Client: The target is a DUF1844 domain-containing protein from Acidobacteriota.
Target sequence: MNPAVPEASLTALMHLLAEQALMALGVPHPMMKDAPPANPAVARFYVDLLEVLKAKTEGARGAEESRQLEDLLYGLRMRVMDLKPAAGVPVDPKP
Starting nanobody, numbered sequentially along its chain: EVQLVESGGGLVQAGGSLRLSCVASGIDIRYDIMAWYRQPPGNERDWVATIFPEIISYADSVKGRFTVSRDNAKNTLYLQMNSLEPEDTATYYCWDDPSDIWGQGTLVTVSS

Predicted starting complex, target first:
């Protein structure tokens, strides 16, 4: 049975940083009553922190840790690339 | 063509369970931020849960009752809904980022 508190690990650290990036991208999170507007500078900062972590841990990561980090960065880079100054553009499509 | 297609909705008694599916085509969802939202009749669309590779977050109202998972081989996102309440009645939508594509929705009706 896994413990109620996750083990401290590189994966746990990567997830904490990615969660901060997600919140800065405006992704809803239970710690925030209302999703704030996306903040590109803050989102980029957390992506940059993950890039630093990647660089500083080069050669010291297991294969699974490396895969997880690459998956997170790939998705976050794609989302951050779309954070253009889009004020005034309708972003409310209806199903 | 990029599409998300939800299925698995229906009529269920309170306390029951349903599993919703969201099948993606035209994109590979493995690395995307994906989410479930729901729109109760006559109300605004509410966030339910988000998944980003293996990071999952839930709205407080569903935590402990709903579970999100992703099957990368089938390019499918799932929402397992247990202990359903009448307040869970809504049309459920999946959403993909960065494509900003929504499915057409699947109706869940929970009767008391």
């Amino acid at each position: 049975m896994n413990p109620a508190v996750p083990e401290a690990s590189l994966t746990a650290l990567m997830h904490l940083l990615a969660e901060q990036a997600l919140m800065a991208l405006g992704v809803p999170h239970p710690m925030m009553k209302d999703a704030p507007p996306a903040n590109p500078a803050v989102a980029r900062f957390y992506v940059d922190l993950l890039e630093v972590l990647k660089a500083k841990t080069e050669g010291a990561r297991g294969a699974e840790e490396s895969r997880q980090l690459e998956d997170l960065l790939y998705g976050l880079r794609m989302r951050v690339m779309d954070l253009k100054p889009a004020a005034g553009v309708p972003v409310d499509p209806k199903p | 063509e990029v599409q998300l297609v939800e299925s698995g909705g229906g009529l269920v008694q309170a306390g029951g369970s349903l599993r919703l599916s969201c099948v993606a085509s035209g994109i590979d969802i493995r690395y995307d931020i994906m989410a479930w939202y729901r729109q109760p009749p006559g109300n605004e669309r509410d966030w339910v849960a988000t998944i980003f590779p293996e990071i999952i977050s839930y709205a407080d109202s569903v935590k402990g009752r709903f579970t999100v998972s992703r099957d990368n081989a089938k390019n499918t996102l799932y929402l397992q809904m247990n202990s359903l309440e009448p307040e869970d009645t809504a049309t459920y939508y999946c959403w993909d980022d960065p494509s900003d594509i929504w499915g057409q929705g699947t109706l869940v009706t929970v009767s008391s």

Consultant: Every structure and binding effect here comes from computation, and none from measurement.

Client: How does Tyr31Gly change binding to the target?

Consultant: It erodes predicted binding, so the starting nanobody remains the working design. Tyr31, in the binder's CDR1 loop, rests against Asp71 and Tyr74 on a target helix. Glycine removes that side chain and probably loosens the loop, and the mutant has no reliably modelled binding position.

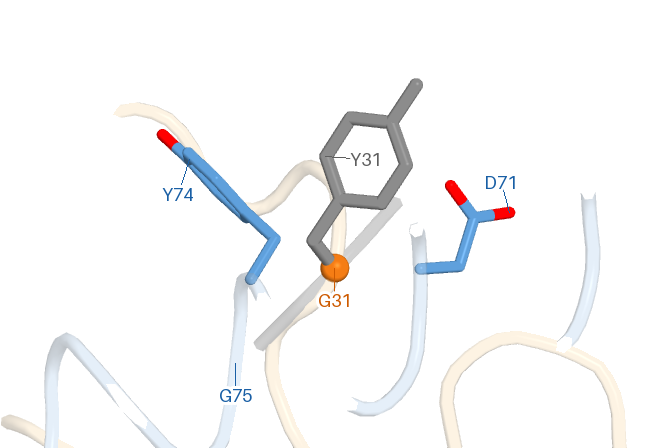
Tyr31Gly near target Asp71, Tyr74 and Gly75, with old side chains gray, new ones orange and target residues blue in all close-ups. The close-ups each come from a single predicted structure, whose polar contacts are dashed; the description keeps to bonds found in a majority of the models.

Client: Can Tyr31Asn with Pro53His be regarded as beneficial?

Consultant: Yes, the pair is predicted to help, and both swaps enter the working design. Asn31 keeps target Tyr74 but lets go of Asp71. In CDR2, His53 retains proline's contacts with target Asp71 and Leu72 and adds a hydrogen bond to the Asp71 backbone. That may outweigh binder Glu54 losing its hydrogen bond to target Gln68, though neither swap can take sole credit.

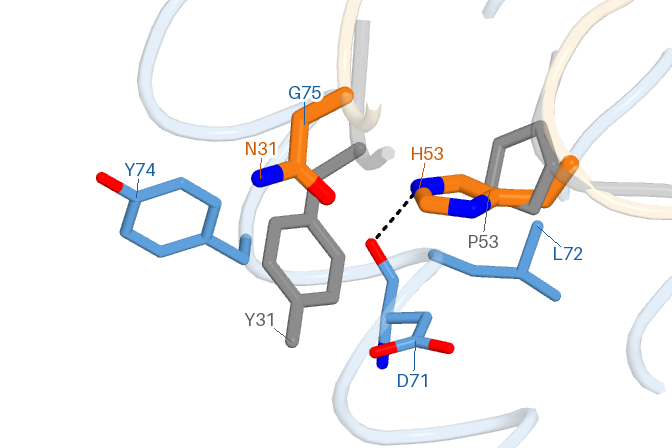
Tyr31Asn and Pro53His beside target Asp71, Leu72, Tyr74 and Gly75.

Client: Ile33Phe: good idea or bad idea for binding?

Consultant: Bad idea; predicted binding drops sharply, and Ile33 stays. This CDR1 side chain nestles against the target's hydrophobic Leu22 and Val27. Phenylalanine is hydrophobic too, but the mutant yields no dependable complex, suggesting that a rigid ring is too bulky here.

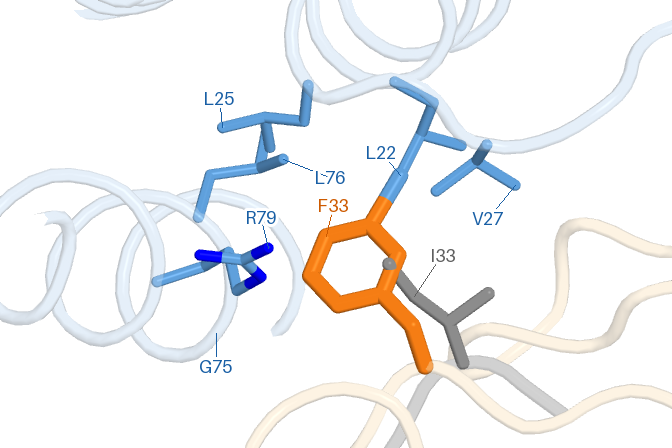
Ile33Phe among target Leu22, Leu25, Val27, Leu76 and Arg79.

Client: How does His53Gly stack up against the working design?

Consultant: Behind it in predicted binding, so histidine stays. Glycine makes no lasting contact with the target, giving up both the backbone hydrogen bond to Asp71 and the packing against Asp71 and Leu72. The histidine side chain seems to earn its place.

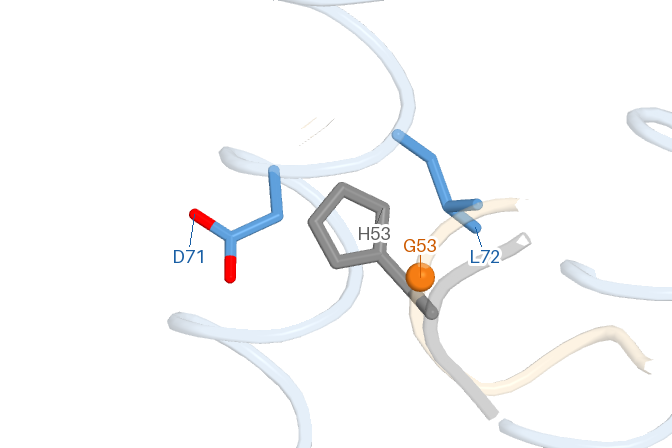
His53Gly next to target Asp71 and Leu72.

Client: In what direction, if any, would Ile55Val move binding?

Consultant: Upward, by prediction, and Val55 joins the working design. One carbon smaller, this CDR2 residue still meets His15 and Glu19 on a target helix but no longer reaches Leu72. Its binder neighbor Glu54 now lies against target Gln68, so the trimmed side chain may let the loop settle more comfortably.

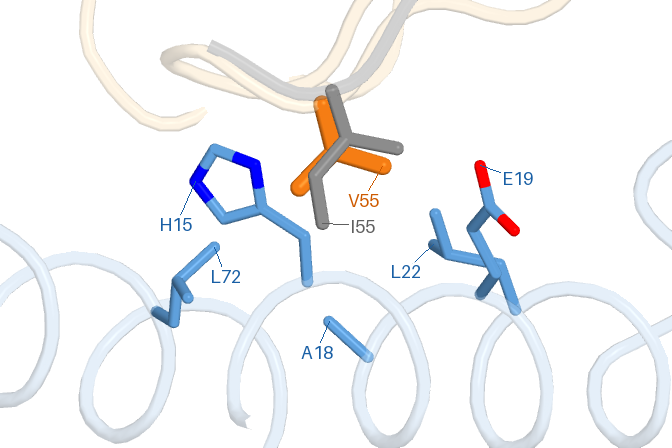
Ile55Val with target His15, Ala18, Glu19, Leu22 and Leu72.

Client: What do Phe52Met and Asp100Gln together do?

Consultant: They erode predicted binding badly, and neither is kept. In CDR2, Met52 touches the same target residues as phenylalanine: Leu22, Leu72, Gly75 and Leu76. Binder position 100, in CDR3, has no steady contact either way, while Glu54 slips off target Gln68. A flexible chain may fill the hydrophobic patch less well than a flat ring, but this pair cannot establish that.

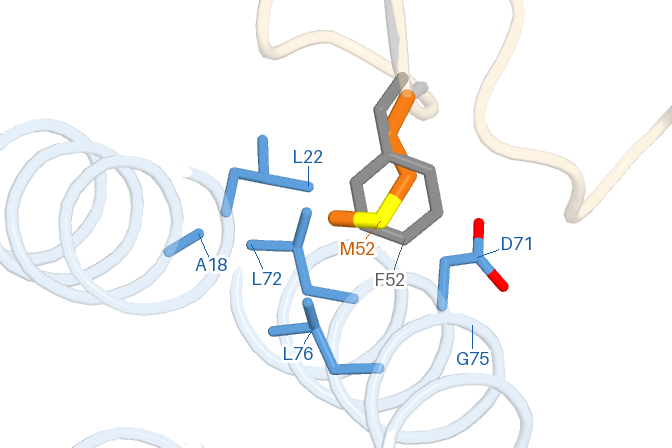
Phe52Met amid target Leu22, Leu72, Gly75 and Leu76.

Client: Would His53Arg count as beneficial for engaging the target?

Consultant: No, it is predicted to be strongly detrimental, so His53 remains. Arginine still lies against target Asp71 and Leu72 and forms a salt bridge with Asp71, while binder Tyr37 picks up target Pro28. However, the backbone hydrogen bond disappears, and the new positive charge sits near target Arg67. Those costs probably exceed what the salt bridge offers.

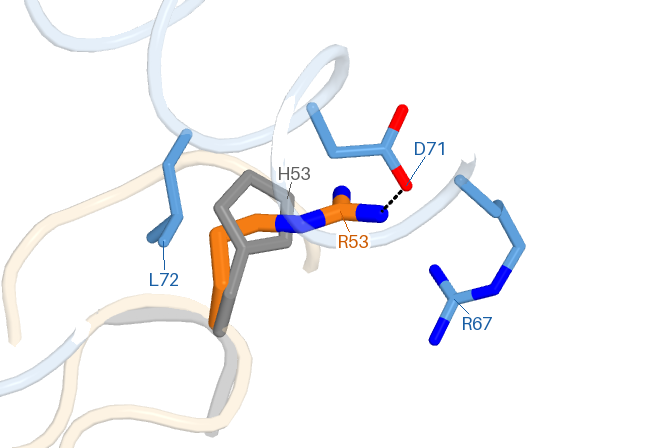
His53Arg beside target Arg67, Asp71 and Leu72.

Client: Is Val55Ala a good idea or a bad one?

Consultant: A bad one; modelled binding falls steeply, and valine is retained. Valine covers target His15 and Glu19, whereas the alanine mutant has no trustworthy placement on the target. With isoleucine also trailing valine, the site appears to want an intermediate size, and a lone methyl group is probably too little.

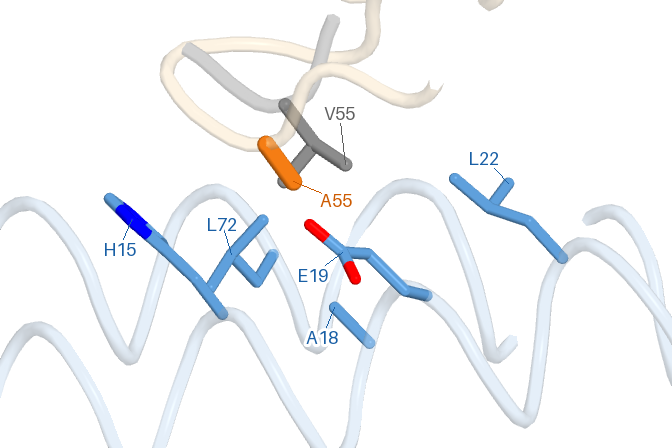
Val55Ala near target His15, Ala18, Glu19, Leu22 and Leu72.

Client: Where does a mutant with Ser57Phe and Tyr58Ile stand against the working design?

Consultant: Ahead of it in the predictions, and both CDR2 swaps carry forward. Ser57 only grazes the target, but Phe57 spreads across Glu19, Leu22 and Met23 on the target helix and Val27, His29 and Pro30 in the following loop. Binder Val55 trades target Glu19 for Leu22. Position 58 just brushes target Pro30 either way, so burial of the new ring is the likelier explanation, though the swaps come together.

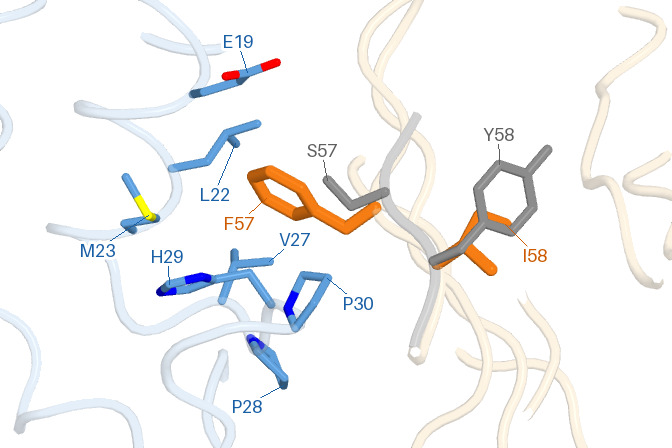
Ser57Phe and Tyr58Ile with target Glu19, Leu22, Met23, Val27, His29 and Pro30.

Client: Which way, if any, would His53Gly plus Ile58Tyr move binding?

Consultant: Downward, as computed, so both are dropped. Gly53 again gives up target Asp71 and Leu72, while Tyr58 only skims Pro30. Among other shifts, binder Glu54 gains a hydrogen bond to target Gln68 but loses its salt bridge to Arg67, and binder Thr50 leaves target Val27. The decline fits what glycine does alone.

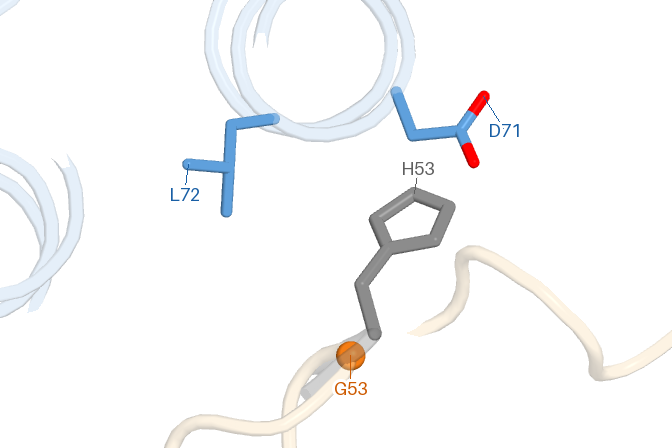
His53Gly alongside target Asp71 and Leu72.

Client: Briefly, how do Phe57Tyr and Asp97Ser change binding?

Consultant: They greatly weaken predicted binding and are set aside. Tyr57 holds only target His29 and Pro30, perhaps because its hydroxyl is awkward to bury by Leu22. In CDR3, Ser97 replaces aspartate's salt bridge to target Arg79 with a hydrogen bond. Binder Glu54 also loses its salt bridge to target Arg67. Either swap could be responsible.

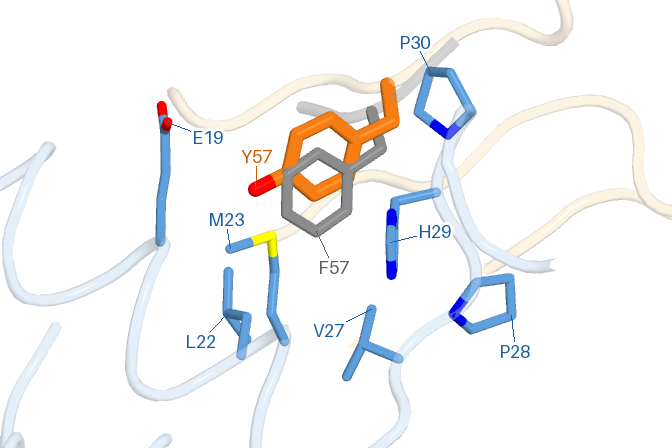
Phe57Tyr near target Glu19, Leu22, Met23, Val27, His29 and Pro30.

Client: Can Pro98Lys be considered beneficial?

Consultant: Yes, it improves predicted binding and becomes part of the working design. Pro98, in CDR3, makes only glancing contact with target Asp82, and lysine forms no persistent contact at all. The contacts don't explain this gain; altered loop flexibility or overall charge is only a guess.

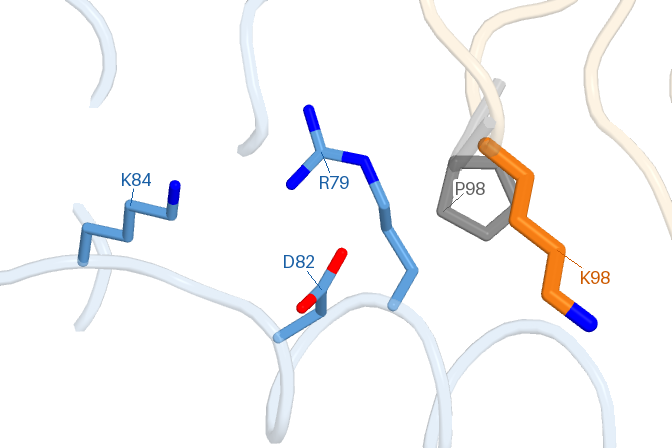
Pro98Lys near target Arg79, Asp82 and Lys84.

Client: Asn31Tyr with Ile58Arg: good idea or bad?

Consultant: Bad; expected affinity drops a long way, and neither stays. Tyr31 regains target Asp71 alongside Tyr74, and Arg58 scarcely meets Pro30. Meanwhile, binder His53 and Thr50 lose their hydrogen bonds to the target backbone at Asp71 and Pro28, respectively, and binder Trp47 loses target Met32. Tyrosine might crowd His53 at Asp71, but arginine's part is unresolved.

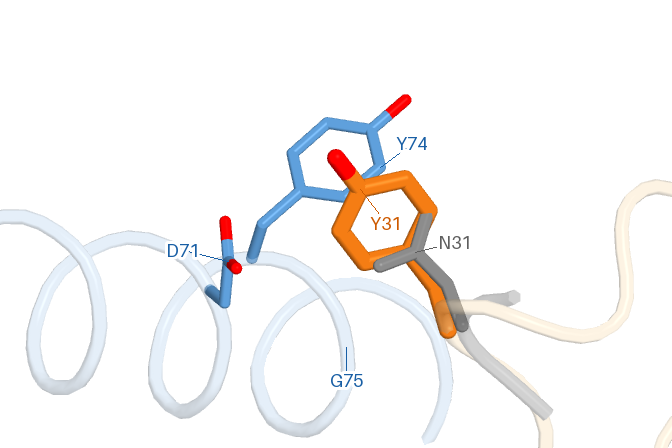
Asn31Tyr beside target Asp71, Tyr74 and Gly75.

Client: How does the Val55Ile and Phe57Val mutant compare with the working design?

Consultant: It falls far behind in predicted binding, so Val55 and Phe57 remain. Ile55 adds target Ala18 and Leu72 but gives up Leu22. Val57 keeps only target His29 and Pro30, apparently too short to span from loop to helix. Both positions thus abandon Leu22, and binder Thr50 loses its hydrogen bond too. The blame cannot be divided.

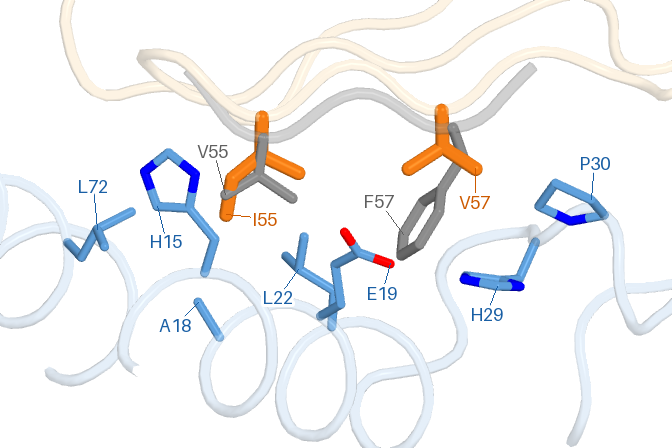
Val55Ile and Phe57Val with target His15, Ala18, Glu19, Leu22, His29, Pro30 and Leu72.

Client: In what direction, if any, do Ile33Val and Phe52Asn take binding?

Consultant: Far downward in the model, and both are discarded. Val33 keeps target Val27 and Arg79 but falls short of Leu22. Asn52 touches only Leu22, vacating target Leu72, Gly75 and Leu76. A small polar amide is probably a poor cover for those leucines, although shortening binder position 33 may contribute.

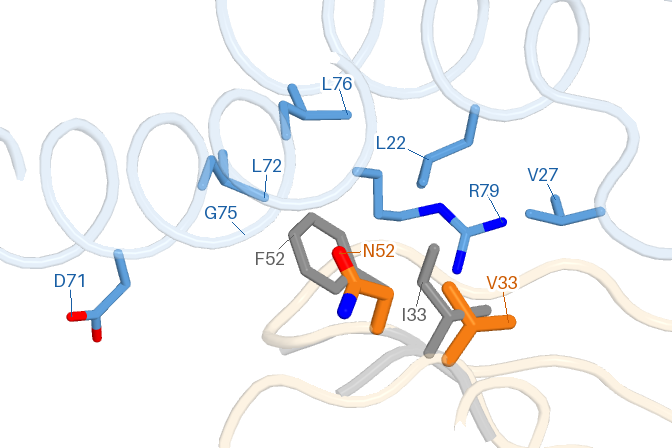
Phe52Asn and Ile33Val among target Leu22, Val27, Leu72, Gly75, Leu76 and Arg79.

Client: What does Asn31Met do to binding, in short?

Consultant: It cuts predicted binding heavily, so Asn31 stays. Both side chains rest on target Tyr74; elsewhere, binder Phe57 gains target Met23 and binder Glu54 loses Gln68. Such modest changes hardly account for so large a drop. A compact polar side chain may simply suit this spot better.

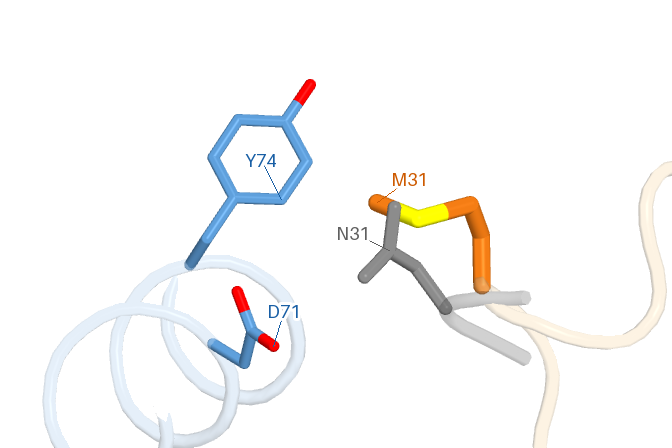
Asn31Met next to target Asp71 and Tyr74.

Client: Can Ile58Tyr on its own be regarded as beneficial?

Consultant: No, it is predicted to be about inconsequential, and the working design keeps isoleucine. Either residue merely brushes target Pro30. This suggests that Phe57 drives the gain from Ser57Phe with Tyr58Ile, and that glycine drives the loss from His53Gly with Ile58Tyr.

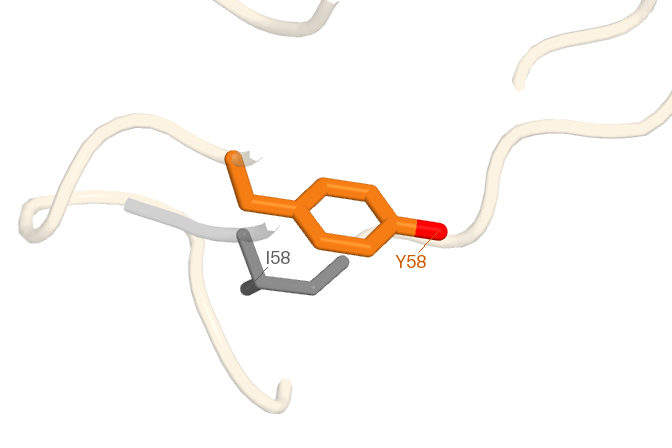
Ile58Tyr, with no target residue close enough to be drawn.

Client: Good idea or bad idea to combine Ile33Phe and Phe57Tyr?

Consultant: Bad idea; computed binding plunges, and neither is adopted. Ile33 normally meets target Leu22, Val27 and Arg79, and Phe57 meets Glu19, Leu22, His29 and Pro30, but this mutant has no credible bound arrangement. Ile33Phe has that effect alone, so we learn little about the tyrosine.

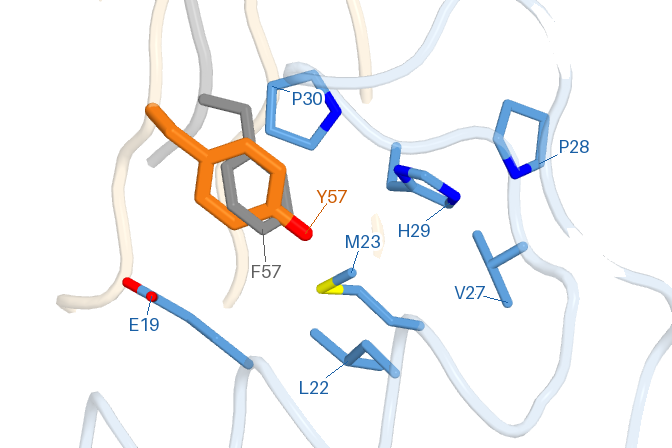
Phe57Tyr beside target Glu19, Leu22, Met23, Val27, His29 and Pro30.

Client: How does Phe52Met with Ile58Phe stack up?

Consultant: Far behind the working design, by prediction, so both are left out. Met52 keeps target Leu72, Gly75 and Leu76 but loses Leu22, and Phe58 finds no stable contact. The binder shifts: its Asn31, Ile33 and Trp47 leave target Tyr74, Leu22 and Pro28, respectively, and its Glu54 approaches the like-charged target Asp71. Phe52 may anchor the orientation, though methionine never appears without a second swap.

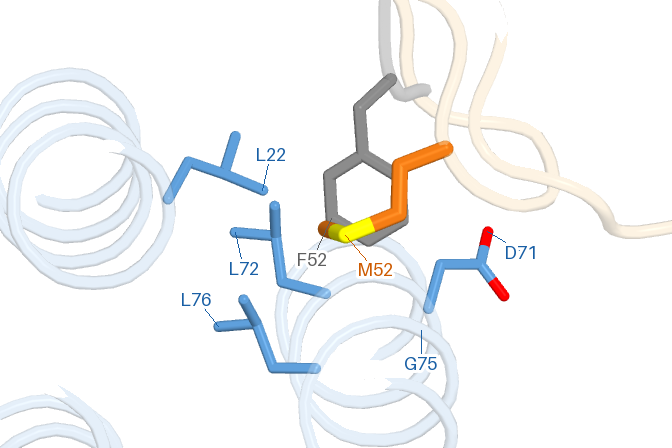
Phe52Met with target Leu22, Asp71, Leu72, Gly75 and Leu76.

Client: Which design comes out best overall?

Consultant: The one carrying Tyr31Asn, Pro53His, Ile55Val, Ser57Phe, Tyr58Ile and Pro98Lys. It is predicted to bind far better than the start, with a confidently modelled interface.
Final sequence: EVQLVESGGGLVQAGGSLRLSCVASGIDIRNDIMAWYRQPPGNERDWVATIFHEVIFIADSVKGRFTVSRDNAKNTLYLQMNSLEPEDTATYYCWDDKSDIWGQGTLVTVSS

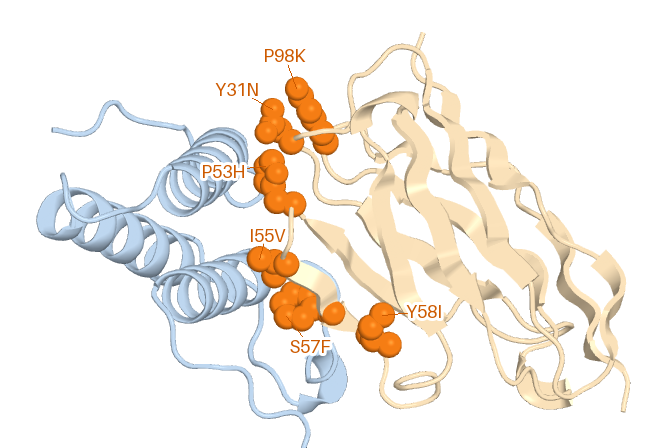
The whole final complex, with the target pale blue, the binder pale orange and side chains that differ from the start as orange spheres.

Client: So what does this target want from a binder?

Consultant: The predictions favor closely fitted hydrophobic side chains around target Leu22. Binder Phe52 links it to Leu72, Gly75 and Leu76, and Phe57 links it to the loop at His29 and Pro30. Binder Ile33 and Val55 add compact, branched shapes, while Tyr37, Trp47 and Trp95 gather around target Pro28.

Around that core, they favor polar binder residues: Asn31 against target Tyr74, and His53 and Thr50 hydrogen bonding to the target backbone. Acidic Glu54 and Asp97 pair with target Arg67 and Arg79, though neither is changed alone. Binder position 58 accepts isoleucine or tyrosine, and Lys98 is favored for reasons that remain unclear.

On the binder, the predictions argue against glycine or methionine at 31, phenylalanine at 33, glycine or arginine at 53, and anything larger or smaller than valine among the residues tried at 55. Replacing Phe52 or Phe57 also looks costly, although that evidence comes from paired swaps.